# Nanobody mutations at the surface of an HxlR-type protein

The target is an HTH hxlR-type domain-containing protein from Alphaproteobacteria.

Target sequence: MTDDTYLLVSAELALDDIALIKPVLGKIADKWTILILTVLCPQPARFNELKRRLDGITHKSLADALKRLEREGLITRTVLPTSPIGVEYGISPLGRSLRLPFEELCKWARDHRKELGRF

Starting nanobody, numbered sequentially along the chain: EVQLLESGGGEVQPGGSLRLSCAASGFTISDYDMSWYRQAPGKQREWVSVILDDGNTYYAESVKGRFTISRDNAKNTLYLQMSSLRAEDTAVYYCVRAELDEDSPDSYTPKYWGQGTLVTVKP

Predicted complex (target, then binder):
Amino acid sequence: MTDDTYLLVSAELALDDIALIKPVLGKIADKWTILILTVLCPQPARFNELKRRLDGITHKSLADALKRLEREGLITRTVLPTSPIGVEYGISPLGRSLRLPFEELCKWARDHRKELGRF
Amino acid sequence: EVQLLESGGGEVQPGGSLRLSCAASGFTISDYDMSWYRQAPGKQREWVSVILDDGNTYYAESVKGRFTISRDNAKNTLYLQMSSLRAEDTAVYYCVRAELDEDSPDSYTPKYWGQGTLVTVKP
């Protein structure tokens, strides 16, 4: 008996890859997620610093994004013992691990900017 | 309606221990950052400790190592275990639901306060 039937399995592996990527895209598909992680990568930041750096983001959109990113484990929140007490946000190890995939996506977008502009 | 009810205050000798409790109703405490504040006679209210909704804890420098904040989510109750108590810990202790300021959400604005429980450390 030959194993020729097993040579036809590759379509399920491709579908498994797409199923793996889909939840990842859900985590980063928001237009602010990558920008927030980019600002936090070199150092932690407070809410108003993030809002200032992310030109055009609304207060509500930033607050909602930070809550979601924290729930998803991409950022951390740290209490500052100030008066009044405050918080700052930092990138998590999981959030930091997105740097290389994002850099490759940016490179692809730059390399194809004329073609993407036709959309 | 949000309600916070502290208990467990009383008189204690220096070096003694007390456990404060805060029964919460009208909300689920594990969904919020929860804090303790205190007010000594003639002084302003000061922050003591906070437990975040993810369970991480933070302390004012004056109580670090002596106080432990915790919660029991099944009982919807916040705790403050106080040990190595000193005369300067004498205060009314308040349970607080800590909320970030809507206008500056990198600072807490304590909105919901309990009635307080008095802790007296005898000289």

All structures and effects on binding described here are computed predictions rather than measurements.

## 1. Asp33 to Tyr and Pro105 to Leu

The nanobody's Asp33, in CDR1, forms a salt bridge with target Arg77, while Pro105, in CDR3, rests against target Phe47 and His59. Replacing both is predicted to be deleterious, so the starting nanobody remains the working design. No reliable pose emerges, and the two effects cannot be separated.

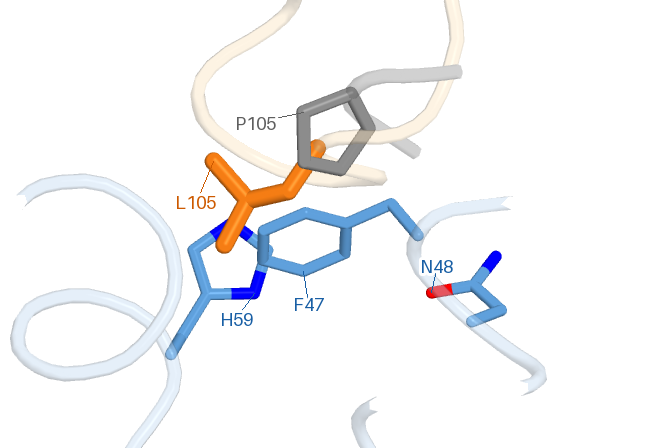
Pro105 to Leu, overlaid on the earlier pose near target Phe47, Asn48 and His59, with the old side chain gray, the new one orange and target residues blue. Here and below, any dashes link polar atoms that lie close in one sampled model; a bond that most other predictions lack is treated as absent in the text.

## 2. Ser107 to Leu

Ser107 in CDR3 only grazes target loop residues Arg46, Pro84, Ile85 and Gly86. This mutation is predicted to be neutral and is not kept. Although binder Asp106 gains packing against target Val87, the leucine makes as little contact as serine, which may explain the result.

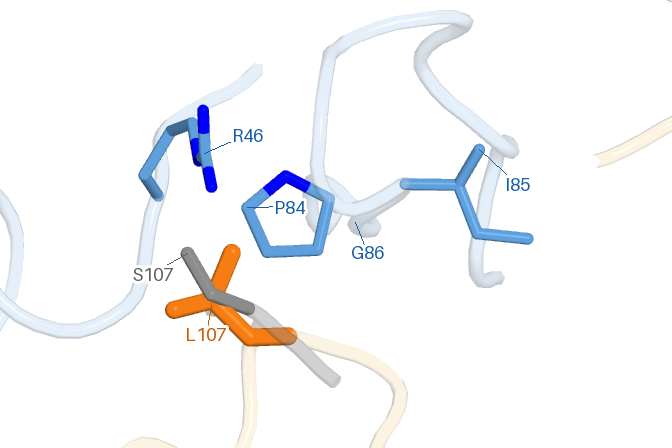
Ser107 to Leu beside target Arg46, Pro84, Ile85 and Gly86.

## 3. Leu52 to Val

Leu52 in CDR2 lies against Val79, on a target strand. Shortening it to valine is computed to be unfavorable. The candidate cannot be placed with confidence, but valine plausibly lacks the reach to cover this hydrophobic spot.

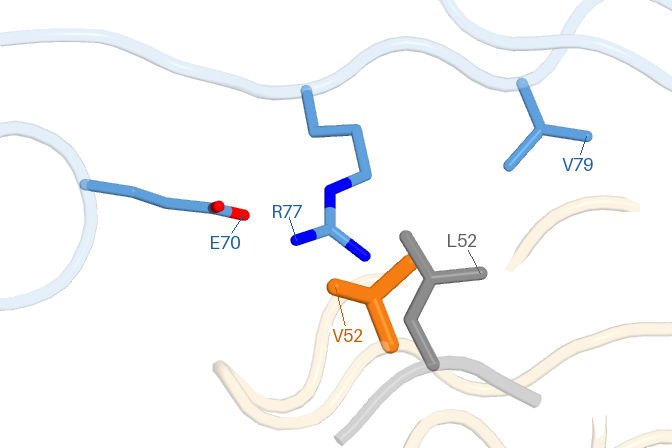
Leu52 to Val near target Glu70, Arg77 and Val79.

## 4. Val50 to Ile and Asp103 to Glu

Val50 in CDR2 also contacts target Val79, while Asp103 in CDR3 brushes target His59. The pair is predicted to be beneficial, and this candidate becomes the working design.

Both new residues keep the old contacts. Binder Asp106 trades its salt bridge with target Arg46 for hydrogen bonds to target Asn48 and the Phe47 backbone. Fuller hydrophobic packing or a resettled CDR3 could be responsible, and neither mutation can be credited alone.

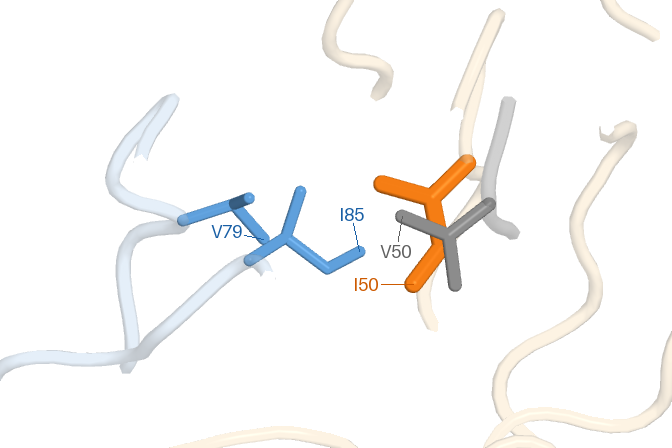
Val50 to Ile beside target Val79 and Ile85.

## 5. Leu52 to Tyr and Tyr58 to Ile

Both CDR2 residues touch target Val79, and Tyr58 also covers target Thr78. Together the mutations are computed to be strongly unfavorable, leaving no dependable pose. Crowding at position 52, loss of the broad ring at 58, or both may spoil the fit to the strand.

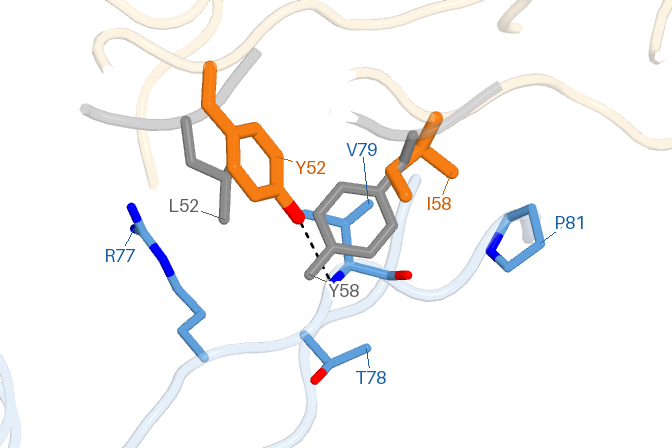
Leu52 to Tyr and Tyr58 to Ile near target Arg77, Thr78, Val79 and Pro81.

## 6. Glu102 to Asn

Glu102 in CDR3 hydrogen-bonds through its backbone to His59, in a target helix. Asparagine is predicted to be neutral here, and glutamate stays. The backbone bond survives, Asn102 adds a hydrogen bond to target Lys67, and binder Leu100 meets target Arg77. The new bond may do little more than replace bonds to water.

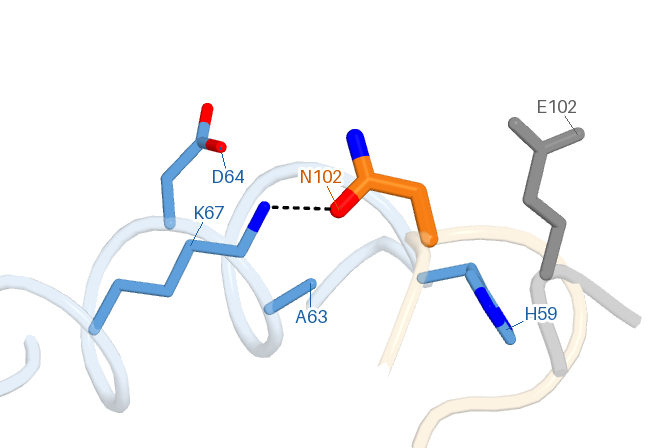
Glu102 to Asn near target His59, Ala63, Asp64 and Lys67.

## 7. Asp106 to Pro

Asp106 in CDR3 nestles against target Arg46 and Phe47. Its side chain hydrogen-bonds to target Asn48 and the Phe47 backbone, and its own backbone to target Arg46 and Val87. Proline is predicted to be severely deleterious, and no trustworthy complex results. With neither a carboxylate nor a backbone NH, it probably cannot sustain this network.

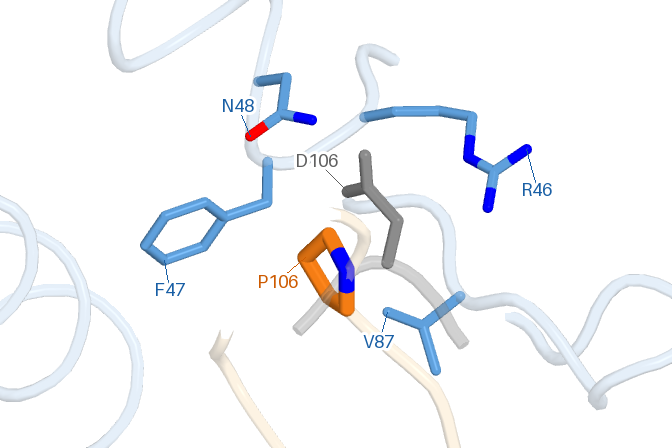
Asp106 to Pro among target Arg46, Phe47, Asn48 and Val87.

## 8. Tyr58 to Val and Leu100 to Tyr

Binder Tyr58 covers target Thr78 and Val79, and Leu100 in CDR3 sits against target Val87. This candidate is computed to be highly unfavorable, and its binding geometry is uncertain. Valine could leave a gap and tyrosine could crowd its neighbors, but neither change is isolated.

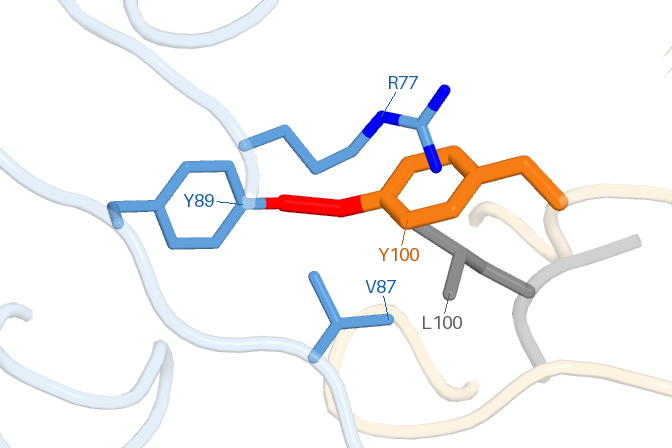
Leu100 to Tyr near target Arg77, Val87 and Tyr89.

## 9. Leu100 to Pro

Here binder Leu100, the partner of target Val87, changes alone. The mutation is predicted to be deleterious. Pro100 holds no lasting contact with the target, probably because its compact ring cannot reach the strand as leucine does.

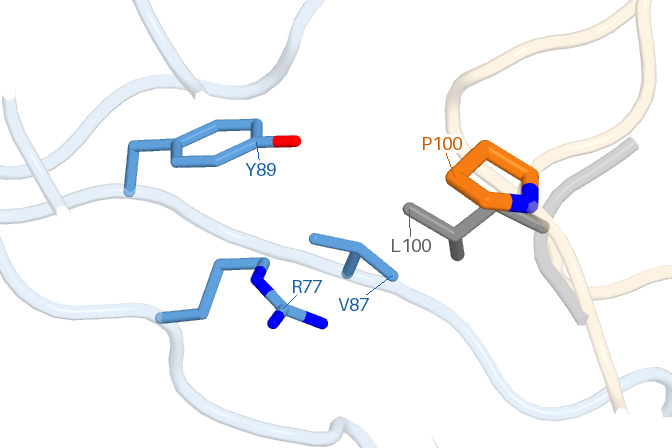
Leu100 to Pro near target Arg77, Val87 and Tyr89.

## 10. Asp33 to Tyr

Binder Asp33, which pairs with target Arg77, is now replaced by itself. Tyrosine is computed to be strongly unfavorable, with no reliable pose. Losing the negative charge opposite arginine is a likely cause, though added bulk may contribute. Because the working design has changed since candidate 1, the comparison does not reveal the effect of Pro105 to Leu.

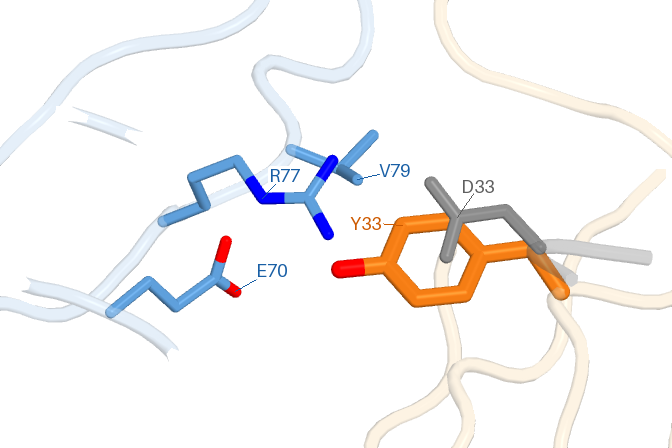
Asp33 to Tyr near target Glu70, Arg77 and Val79.

## 11. Leu100 to Phe

An aromatic ring replaces the binder leucine that touches target Val87. The change is predicted to be deleterious, so leucine stays. Phe100 contacts both Arg77 and Val87 of the target, while binder Asp106 regains its salt bridge with target Arg46 and loses its hydrogen bond to target Asn48. The ring may push CDR3 out of a better arrangement.

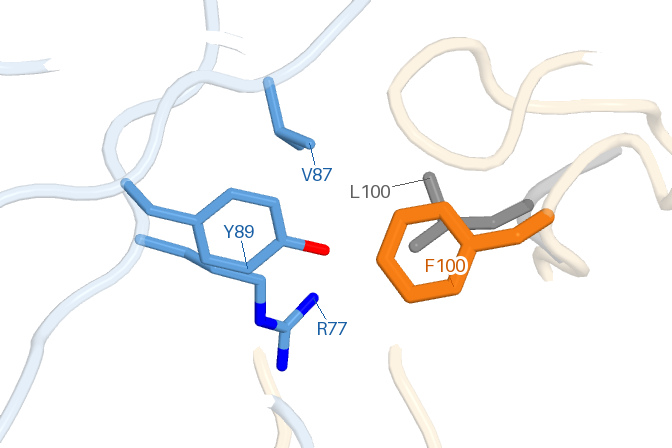
Leu100 to Phe near target Arg77, Val87 and Tyr89.

## 12. Ser107 to Tyr

Binder Ser107 makes only glancing contact with target Arg46 and the loop from Pro84 to Gly86. Tyrosine is computed to be favorable and joins the working design. It lies against target Arg46 and Pro84. Since leucine made no appreciable difference, a long, flat ring seems to matter more than hydrophobicity alone.

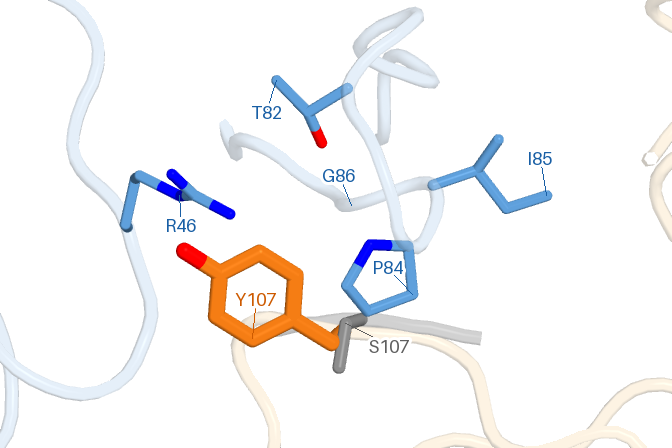
Ser107 to Tyr beside target Arg46, Thr82, Pro84, Ile85 and Gly86.

## 13. Tyr108 to Met

Tyr108 in CDR3 shares a backbone-to-backbone hydrogen bond with target Ile85 and presses against target Ile85 and Val87. Methionine is predicted to be beneficial and is carried forward.

Met108 preserves these contacts. Binder framework residue Trp47 gains a hydrogen bond to the target Thr82 backbone and binder Ile50 reaches target Ile85, although binder Tyr107 loses its packing with target Arg46. A flexible, slimmer side chain may let the target loop settle closer.

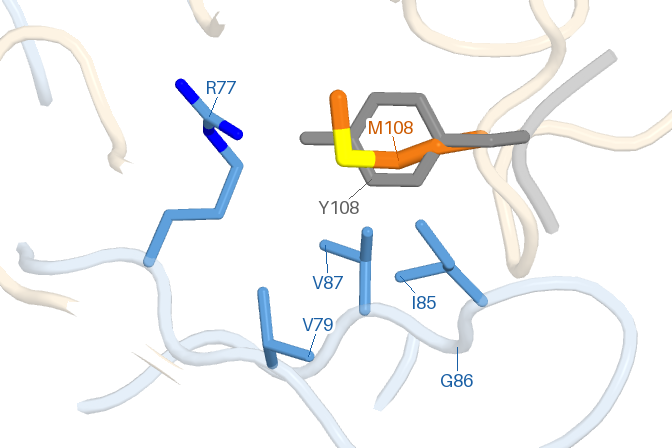
Tyr108 to Met near target Arg77, Val79, Ile85, Gly86 and Val87.

## 14. Ala98 to Leu

Ala98 in CDR3 has no persistent contact with the target. Enlarging it is predicted to be neutral, so alanine is retained. Both Leu98 and binder Tyr37 now touch target Ile85, and the contacts do not explain why this brings no gain.

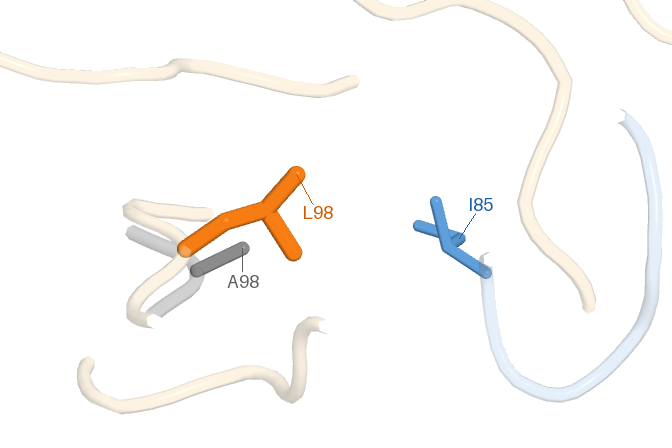
Ala98 to Leu beside target Ile85.

## 15. Met108 to Thr

Binder Met108 covers target Ile85 and Val87 and keeps the backbone bond to Ile85. Threonine is computed to be markedly unfavorable, and methionine stays. Thr108 has no stable target contact. Binder Trp47 loses its bond to target Thr82 and meets target Val79, while binder Tyr107 meets target Ile85. Threonine is probably too short and polar for a site that accepts tyrosine or methionine.

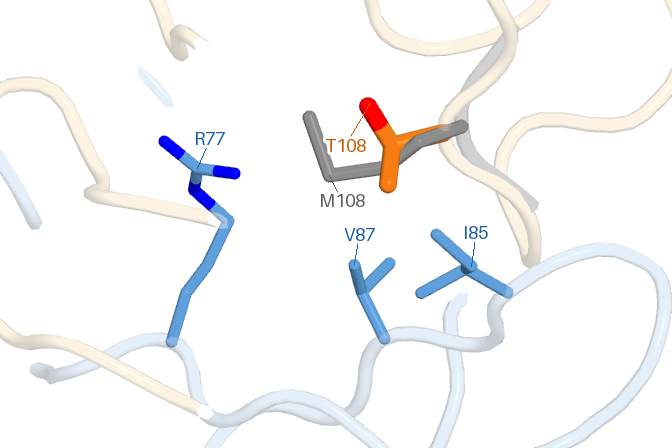
Met108 to Thr near target Arg77, Ile85 and Val87.

## 16. Ser104 to Asn

Ser104 in CDR3 does not consistently touch the target. The mutation is predicted to be beneficial and is kept. Asn104 hydrogen-bonds to Asn48 in a target helix, and binder Tyr107 gains contact with target Gly86. The longer amide side chain appears to span a gap that serine cannot.

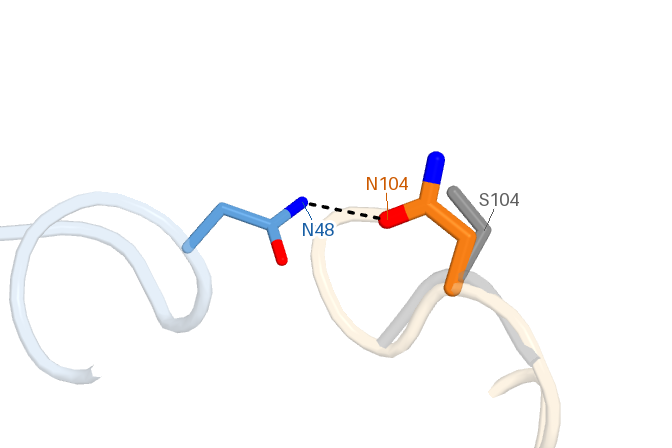
Ser104 to Asn beside target Asn48.

## The resulting design

Candidate 16 is the best overall and is predicted to bind far better than the starting nanobody. It carries Val50 to Ile, Asp103 to Glu, Ser104 to Asn, Ser107 to Tyr and Tyr108 to Met.

Final sequence: EVQLLESGGGEVQPGGSLRLSCAASGFTISDYDMSWYRQAPGKQREWVSIILDDGNTYYAESVKGRFTISRDNAKNTLYLQMSSLRAEDTAVYYCVRAELDEENPDYMTPKYWGQGTLVTVKP

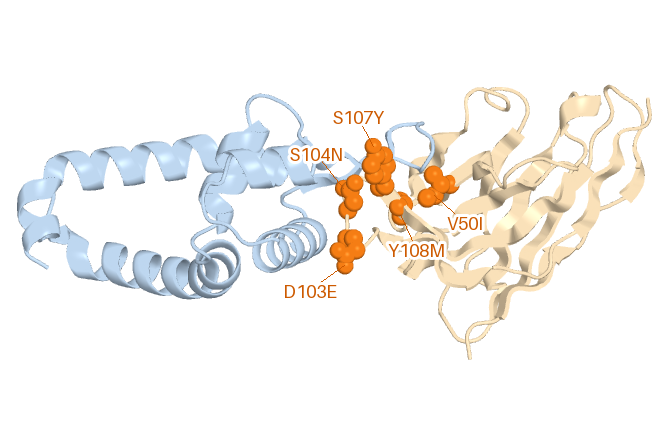
The final complex, with the target pale blue, the binder pale orange and side chains that differ from the start as orange spheres.

## What the predictions favor against this target

The predictions favor well-fitted hydrophobic cover over target Val79, Ile85 and Val87, supplied by binder Trp47, Ile50, Leu52, Tyr58, Leu100 and Met108. Among the residues tried, leucine suits positions 52 and 100 best, and long, flexible methionine suits 108. An aromatic ring at 107 extends the interface over target Pro84. The evidence for Ile50 and Tyr58 is less direct, since those positions change only in double mutants.

Around this patch, the predictions favor specific polar partners on the binder: Asp33 opposite target Arg77, Asn104 beside target Asn48, and Asp106 bonded to target residues 46 to 48 and Val87.

They disfavor proline at binder positions 100 and 106, short branched residues at 52 and 108, and aromatic bulk at 33 and 100. Extra contacts alone are a poor guide, as Leu98, Phe100 and Asn102 show. The favored additions fill unused positions while preserving the Asp33 salt bridge and the backbone hydrogen bonds of CDR3.